# Editing an antibody Fv against a halobacterial output domain-containing protein

Target, halobacterial output domain-containing protein: MATLQAATTSTGAIVSDPQAVRELCESYCFGTLDWEVTDDGELTIWGFDDFEVYEARENGLPDYAGGIVTHEFLRELADHLEADEELDIQTAGFTKCRFPVLAKRYVVRDGEVLHTDLSSPEPIDE

Starting Fv, numbered sequentially along each chain: VH: EVQLVQSGAEVKKPGSSVKVSCKASGGIFDDYSISWVRQAPGQGLEWMGVILPFFDIPNYAQKFQGRVTITADESTSTAYMELSSLRSEDTAVYYCARSPDDSKYFFEFAYWGQGTLVTVSS VL: NFMLTQPHSVSESPGKTVTISCTRSSGPIQRHRLQWYQQRPGSAPTTVIYDFVVRPSGVPDRFSGSIDSSSNSASLTISGLKTEDEADYYCQSATNSKLYAVFGGGTKLTVL

A model of the two together, with the target as the first chain:
């Protein structure tokens, strides 16, 4: 059984209402990843984990029974970015033999969420 | 079976350095973190730093930054903690501790070494 | 950086219930997984609770963990106290993404 080691980082993105975004992020759980919204409204997400989001229960612990809600979180977040801001979230993962087995990217911009991963190759001459 | 076996007790002079080893068995060495925690006589537990062997990334508590170096040798499954410029207040039992196999959370100290007493005296 | 504050000591009679608190000084406690360790004299610590509420295999079900986000605290509750529960208890948390961990100051439990 292969062990997966992963890391996730994001760019910074300015959000329209920092307190509302803090409250939004607090309603979710991000595994062992962390997030920060600065006083100037810059959101970042980072850590040594895959990017899998769960709803937070009333006590703040993850609701695993509700399943992964990454796309739902990102759709909500998309409405809170400042105009022309972009949040780019990238995850890379490796087996214990250092073979890459995970690469995925979410881009949140213009009220939309874009996704790509290893299973979505594109031709180089298009 | 997981085991963490530490090197033996040491008596050191102020101003010198000590290097404590922690040999890990059980599991795959890259699959977990190794932290160092000390306890002065009659005092509480104090986290000193961690190493993630898979990423080859150490990090240290601010109090020890500049005096502590934590390393790992994958070929021998051994972690090391070196503390320099020793003072009498560094007299303590030094523990290594590791996370569970395959954990993405590096700071559940599921397994502990037996401890190494380091005594710093004139 | 943050601190975890525990009471210095607690005591209670055999058969009764004790609760040991652990209060985080900054940042919401629920965002950072928290463990409880038991340490008997002359021994390395052992885990009695991890991830706020989870008991490792072999830990009696009279040990339980909880959190209270309104007071920014976690608690270890030991019901049906036994004399062998007399030990030092430490809470510990970390910011996993920053590779940084903190222990609470420890609580001496006396079983009278």
């Amino acid at each position: 059984m292969a062990t997966l080691q992963a890391a996730t980082t994001s760019t910074g993105a300015i959000v329209s209402d920092p307190q509302a975004v803090r409250e939004l992020c607090e309603s979710y759980c991000f595994g062992t990843l962390d997030w920060e919204v600065t006083d100037d409204g810059e959101l970042t997400i980072w850590g040594f984990d895959d990017f899998e989001v769960y709803e937070a229960r009333e006590n703040g612990l993850p609701d695993y029974a509700g399943g992964i809600v990454t796309h739902e979180f990102l759709r909500e977040l998309a409405d809170h970015l400042e105009a022309d801001e972009e949040l780019d979230i990238q995850t890379a993962g490796f087996t214990k033999c250092r073979f890459p087995v995970l690469a995925k990217r979410y881009v949140v911009r213009d009220g939309e969420v874009l996704h790509t991963d290893l299973s979505s190759p594109e031709p180089i001459d298009e | 079976e997981v085991q963490l076996v530490q090197s033996g007790a040491e008596v050191k002079k102020p101003g010198s350095s000590v290097k404590v080893s922690c040999k890990a068995s059980g599991g795959i060495f890259d699959d977990y973190s190794i932290s160092w925690v000390r306890q002065a006589p009659g005092q509480g537990l104090e986290w000193m730093g961690v190493i993630l062997p898979f990423f080859d990334i150490p990090n240290y508590a601010q109090k020890f930054q500049g005096r502590v170096t934590i390393t790992a040798d994958e070929s021998t499954s051994t972690a090391y903690m070196e503390l320099s410029s020793l003072r009498s207040e560094d007299t303590a039992v030094y523990y290594c501790a590791r996370s569970p196999d395959d954990s993405k959370y590096f700071f559940e100290f599921a397994y502990w070494g037996q401890g190494t007493l380091v005594t710093v005296s004139s | 950086n943050f601190m975890l504050t525990q009471p210095h000591s607690v005591s209670e009679s055999p058969g009764k219930t004790v609760t040991i608190s652990c209060t985080r000084s900054s940042g919401p406690i629920q965002r950072h997984r928290l463990q409880w360790y038991q340490q008997r004299p002359g021994s390395a610590p052992t885990t009695v609770i991890y991830d706020f509420v989870v008991r490792p295999s072999g830990v009696p079900d009279r040990f339980s963990g909880s959190i209270d986000s309104s007071s920014n605290s976690a608690s270890l509750t030991i019901s049906g106290l036994k004399t062998e529960d007399e030990a030092d208890y430490y809470c510990q948390s970390a910011t996993n993404s920053k590779l940084y961990a903190v222990f609470g100051g420890g609580t001496k439990l006396t079983v009278l």

All structures and binding effects described here were predicted by computation, and none was measured.

## Design 1

The edits were leucine in place of VH Asp102, valine in place of VH Lys104, tryptophan in place of VL Arg31 and tyrosine in place of VL His32. VH Asp102 had hydrogen-bonded to target Thr3, and VH Lys104 to the backbone of target Leu4 while resting against Asp49. VL Arg31 had formed a salt bridge with target Asp34, lain against target Trp35 and hydrogen-bonded to its backbone. VL His32 had only grazed Asp34.

Were the starting design to take on these edits, the predicted result would be a large loss of binding, so they were dropped. No reliable bound structure emerged. Trading three charged, hydrogen-bonding side chains for hydrophobic ones probably suited this polar surface poorly, though no single edit could be blamed.

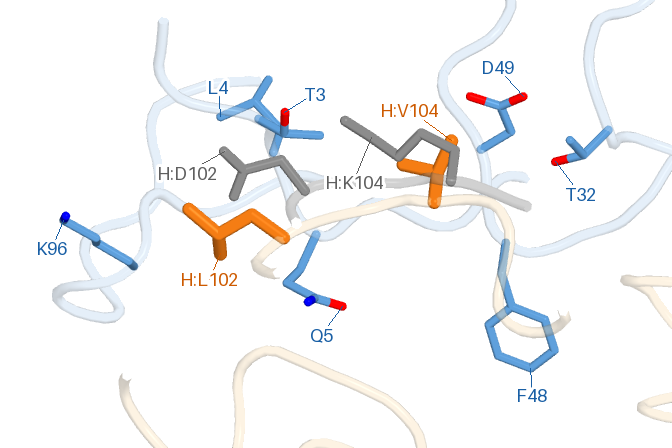
Valine in place of VH Lys104 and leucine in place of VH Asp102, with old side chains gray, new ones orange and target residues, including Thr3, Leu4 and Asp49, blue. Throughout, dashed lines are the polar contacts of just the one model drawn; the discussion ignores those that don't recur across predictions.

## Design 2

This design put proline in place of VH Lys104, leucine in place of VH Tyr105, lysine in place of VH Phe106 and valine in place of VL Pro28. The lysine had met target Leu4 and Asp49, the tyrosine Thr32, and the phenylalanine Phe48. VL Pro28 had brushed target Glu26.

Following these edits, the modelled complex showed severely impaired binding, and the starting design was retained. The variant could not be placed with confidence. Proline may have distorted CDR-H3, and lysine was probably a poor partner for the ring of target Phe48.

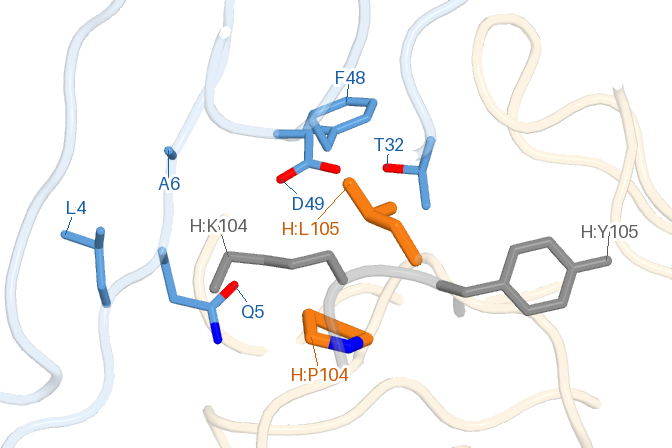
Proline in place of VH Lys104 and leucine in place of VH Tyr105, overlaid on the earlier design's pose near target Leu4, Thr32, Phe48 and Asp49.

## Design 3

The edits were serine in place of VH Asp30, glutamate in place of VH Asp101, glutamine in place of VL Asn96 and alanine in place of VL Ser97. VH Asp30 had formed a salt bridge with target Arg98, while VH Asp101 had no lasting contact. VL Asn96 had rested on target Thr32, and VL Ser97 had hydrogen-bonded to target Asp34 and Trp46.

Against the starting design, predicted binding was about equivalent, and the edits were not kept. VH Ser30 lost the salt bridge, and VH Glu101 skimmed target Thr3. VL Gln96 gained a hydrogen bond to Thr32, while VL Ala97 lay against Asp34 and Trp46 without hydrogen bonds. Gains and losses may have cancelled.

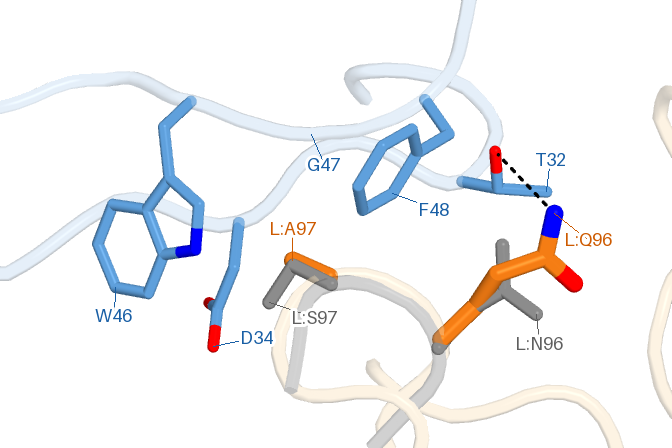
Alanine in place of VL Ser97 and glutamine in place of VL Asn96, near target Thr32, Asp34 and Trp46.

## Design 4

This design put serine in place of VL Gln30, which had touched target Gly60, and alanine in place of VL Ser97, the hydrogen-bond partner of target Asp34 and Trp46.

Were the starting design to adopt this pair, the expected result would be improved binding, and it became the best design so far. VL Ser30 still met Gly60, and VL Ala97 still sat against Trp46. Elsewhere, VH Asp31 gained a salt bridge with target Lys96, and VL Lys98 settled against Trp46. Smaller side chains may have allowed a better fit, but neither edit was tested alone.

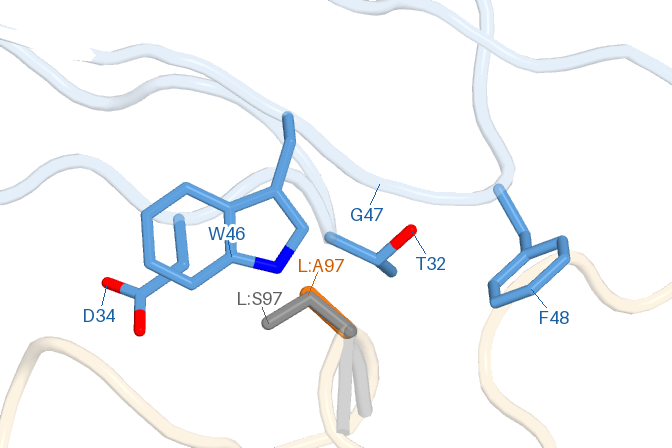
Alanine in place of VL Ser97, near target Asp34, Trp46 and Phe48.

## Design 5

The edits were asparagine in place of VH Ser103, serine in place of VL Pro28, tyrosine in place of VL His32 and aspartate in place of VL Lys98. VH Ser103 had made no stable contact. VL Pro28 and His32 had grazed target Glu26 and Asp34 respectively, and VL Lys98 had leaned on target Trp46.

Following these edits, the complex showed better predicted binding than design 4, and all four were carried forward. VL Tyr32 lay against Asp34 and hydrogen-bonded to it. VL Asp98 did likewise with Trp46, despite sitting near the like charge of Asp34. VH Asn103 and VL Ser28 held no steady contact. The new hydrogen bonds plausibly outweighed the repulsion, although the credit could not be divided.

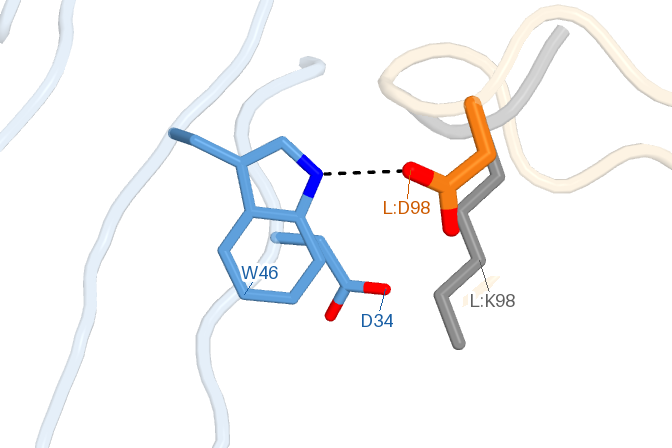
Aspartate in place of VL Lys98, with target Asp34 and Trp46.

## Design 6

This design put alanine in place of VH Tyr105 and glutamate in place of VL Asn96. Both old residues had rested against target Thr32, and the asparagine by now also hydrogen-bonded to it.

Compared with design 5, the best design so far, computed binding was about the same, and the pair was set aside. VH Ala105 lost touch with Thr32, and VL Glu96 met it without a hydrogen bond. VL Ala97 gained contact with target Asp34, while VH Phe106 left target Phe48 and VL Ile67 left target Leu61. The tyrosine ring seemed dispensable here.

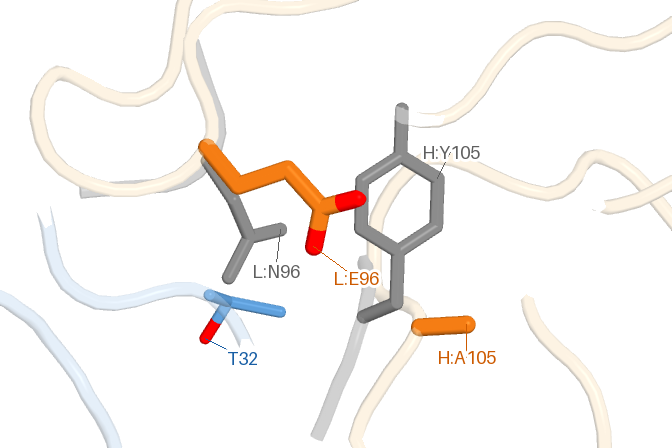
Glutamate in place of VL Asn96 and alanine in place of VH Tyr105, with target Thr32.

## Design 7

The only edit was glutamate in place of VL Asn96, which had touched and hydrogen-bonded to target Thr32.

Were design 5 to take on this edit, predicted binding would be essentially unchanged, so it was not kept. Again the hydrogen bond disappeared, VL Ala97 reached target Asp34, and VH Phe106 left target Phe48. Those shifts therefore did not require the VH Tyr105 edit, and the bond to Thr32 appeared to be minor or readily compensated.

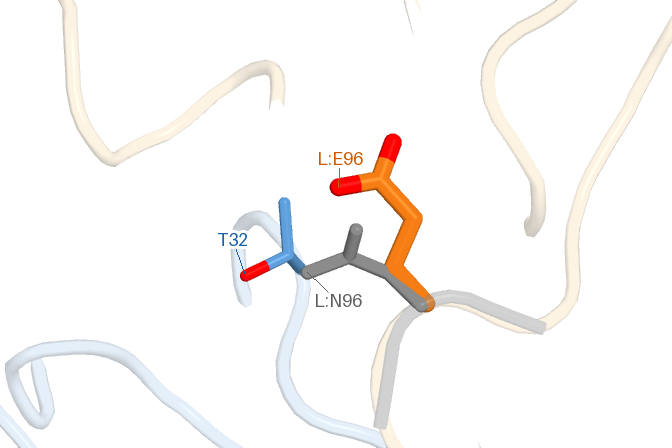
Glutamate in place of VL Asn96, with target Thr32.

## Design 8

The edits were glutamine in place of VH Ile28, which had lain against target Lys96, and valine in place of VH Phe106, which had lain against target Phe48.

Following these edits, the modelled complex showed impaired binding, and design 5 stood. Neither new side chain held a contact, and a new salt bridge between VH Glu74 and target Arg98 did not make up the difference. Lost nonpolar packing was the likely cause, at either site or both.

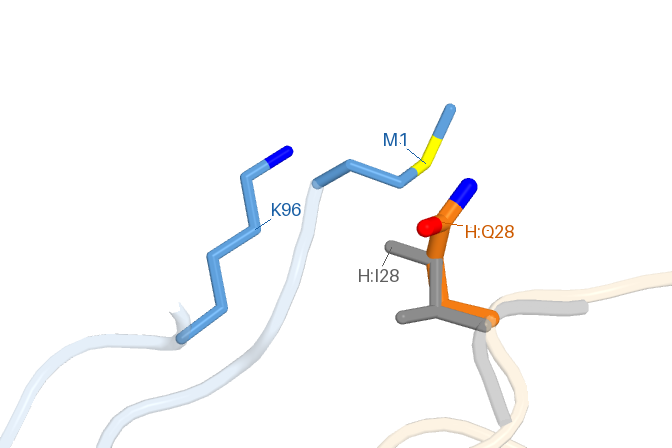
Glutamine in place of VH Ile28, with target Met1 and Lys96.

## Design 9

This design put glutamate in place of VL Tyr32, which had rested on target Asp34 and hydrogen-bonded to it.

Set against design 5, predicted binding was worse, and the edit was dropped. VL Glu32 brought a negative charge close to Asp34, and VL Asn96 lost its hold on target Thr32. Replacing a hydrogen-bond donor with a carboxylate probably turned attraction into repulsion.

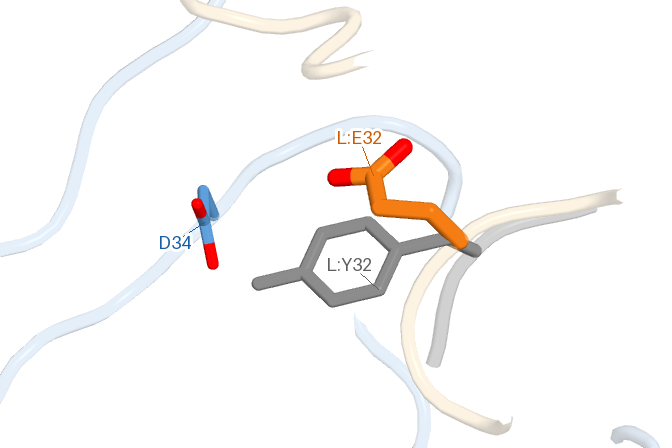
Glutamate in place of VL Tyr32, with target Asp34.

## Design 10

The only edit was threonine in place of VH Pro58, a CDR-H2 residue with no lasting target contact.

Were design 5 to take on this edit, the computed result would be improved binding, making this the best design so far. VH Thr58 had no lasting contact either, so its contacts did not explain the gain. Removing proline's backbone constraint may have helped the loop carrying VH Phe54, Phe55 and Ile57 to settle.

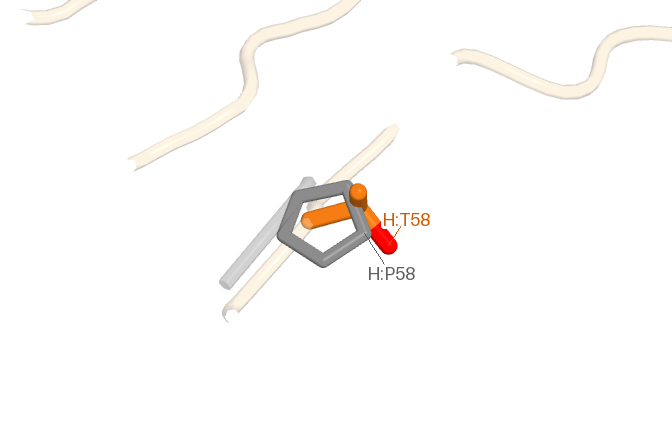
Threonine in place of VH Pro58, with no target residue near enough to be drawn.

## Design 11

The edits were glutamate in place of VH Asp31, tyrosine in place of VH Phe54, glutamate in place of VH Phe55 and valine in place of VL Ser28. By then VH Asp31 only brushed target Thr3 and Gln5, and VL Ser28 hydrogen-bonded to target Glu26. VH Phe54 had nestled against target Gln5, Phe94 and Arg98, and VH Phe55 against target Gln5 and Phe48.

Following these edits, the complex showed roughly unchanged predicted binding, and design 10 stayed. VH Tyr54 kept only Phe94, VH Glu55 just reached Gln5, and VL Val28 grazed Glu26. VL Asn96 lost its hydrogen bond to target Thr32. New contacts, from VH Glu31 to target Lys96 and VL Ile67 to target Asn59, may have offset these losses.

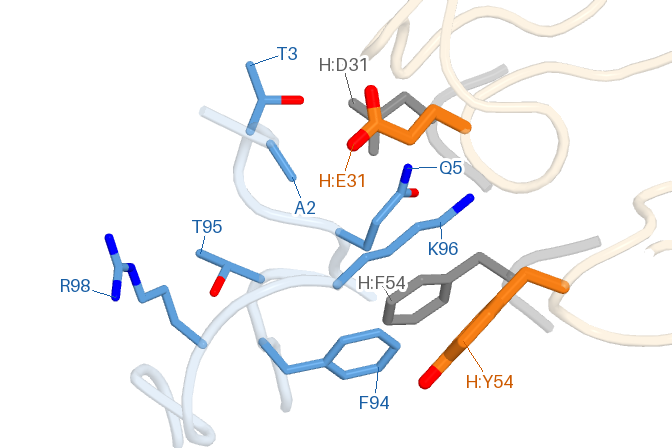
Tyrosine in place of VH Phe54 and glutamate in place of VH Asp31, near target Gln5, Phe94, Lys96 and Arg98.

## Design 12

This design put glutamate in place of both VH Asp31 and VL Tyr32, leucine in place of VL Ala97 and tyrosine in place of VL Asp98. VH Asp31 had skimmed target Thr3 and Gln5, and VL Tyr32 had hydrogen-bonded to target Asp34. VL Ala97 and Asp98 had lain against target Trp46, the aspartate adding a hydrogen bond.

Relative to design 10, predicted binding was far worse, and the edits were discarded. No dependable structure was obtained. The repulsion suspected in design 9 may have recurred, compounded by bulky side chains crowding Trp46.

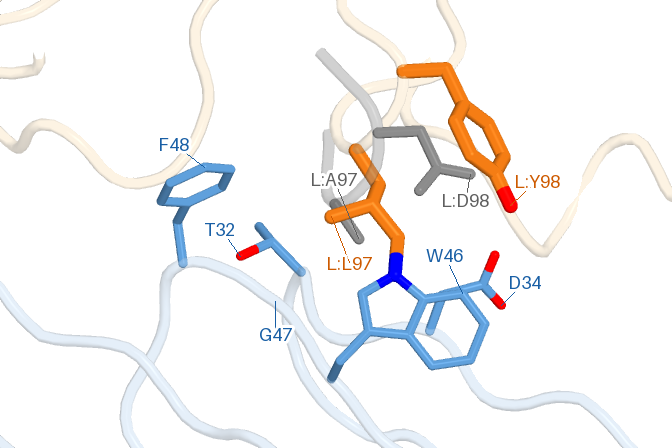
Leucine in place of VL Ala97 and tyrosine in place of VL Asp98, near target Asp34, Trp46 and Phe48.

## Design 13

The only edit was asparagine in place of VH Ile28, which had leaned on target Lys96.

Were design 10 to adopt it, little change in binding would be expected, and it was not kept. VH Asn28 made only glancing contact with Lys96. This tolerance hinted that the VH Phe106 edit mattered more in design 8, although the replacement for VH Ile28 and the background both differed.

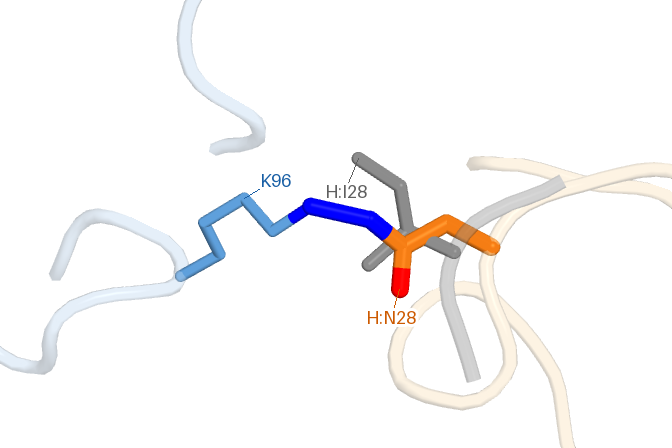
Asparagine in place of VH Ile28, with target Lys96.

## Design 14

The edits were serine in place of both VH Asp31 and VL Asp98, leucine in place of VH Phe106 and glycine in place of VL Asn96. VH Asp31 had brushed target Thr3 and Gln5, and VH Phe106 had rested on target Phe48. VL Asn96 and Asp98 had hydrogen-bonded to target Thr32 and Trp46 respectively.

Following these edits, the modelled complex bound less well than design 10, and they were dropped. VH Leu106 scarcely reached Phe48, and VL Gly96 scarcely reached Thr32. VL Ser98 exchanged Trp46 for a backbone hydrogen bond with target Asp34, which lost its salt bridge to VL Arg31. VH Ser31 engaged target Gln5 and Lys96, and polar contacts appeared elsewhere, but these apparently could not offset the looser grip around Thr32, Asp34, Trp46 and Phe48.

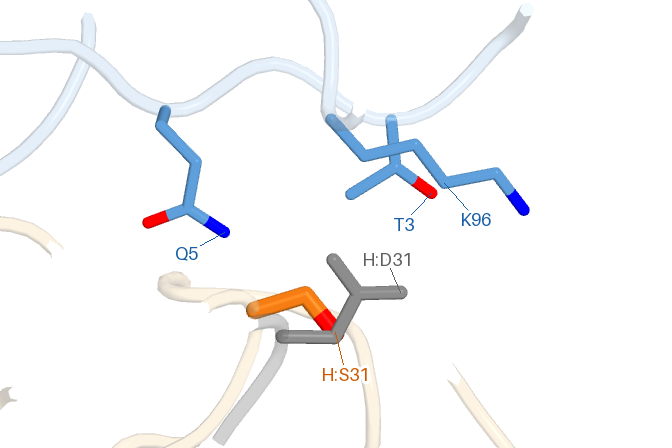
Serine in place of VH Asp31, with target Thr3, Gln5 and Lys96.

## The best design and what the predictions favored

Design 10 was the best overall, with a confidently modelled interface and far better predicted binding than the start. It combined the edits of designs 4, 5 and 10.

Final sequence: VH: EVQLVQSGAEVKKPGSSVKVSCKASGGIFDDYSISWVRQAPGQGLEWMGVILPFFDITNYAQKFQGRVTITADESTSTAYMELSSLRSEDTAVYYCARSPDDNKYFFEFAYWGQGTLVTVSS VL: NFMLTQPHSVSESPGKTVTISCTRSSGSISRYRLQWYQQRPGSAPTTVIYDFVVRPSGVPDRFSGSIDSSSNSASLTISGLKTEDEADYYCQSATNADLYAVFGGGTKLTVL

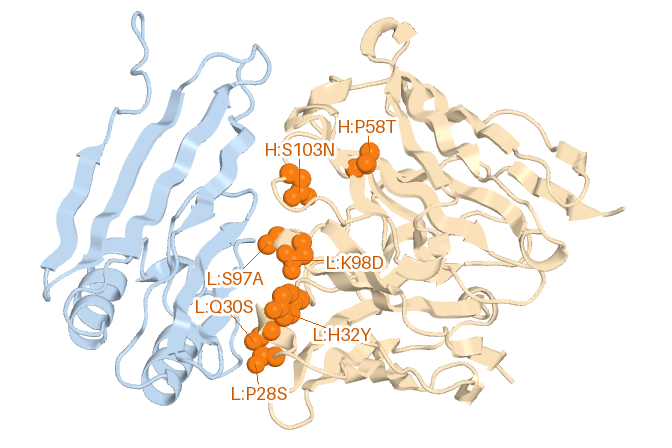
The whole final complex, with the target pale blue, the binder pale orange and side chains that differ from the start as orange spheres.

The predictions favored positive charge and hydrogen-bond donors facing the target's acidic residues. VL Arg31 formed salt bridges with Glu26 and Asp34, VL Tyr32 hydrogen-bonded to Asp34, and VH Lys104 paired with Asp49. Beside target Trp46, they favored a small residue at VL 97 and a hydrogen-bond acceptor at VL 98.

Target Phe48 was covered by hydrophobic VH Phe55, Ile57 and Phe106 and VL Leu99. Every design replacing VH Phe106 was predicted to bind worse, though each carried other edits. Threonine was preferred to proline at VH 58, while VH 28, 30, 54, 55 and 105 and VL 96 each tolerated at least one replacement.

The predictions argued most directly against glutamate at VL 32. On the evidence of combined edits, they also argued against bulk at VL 97 and 98, and against nonpolar replacements for VL Arg31 and VH Lys104.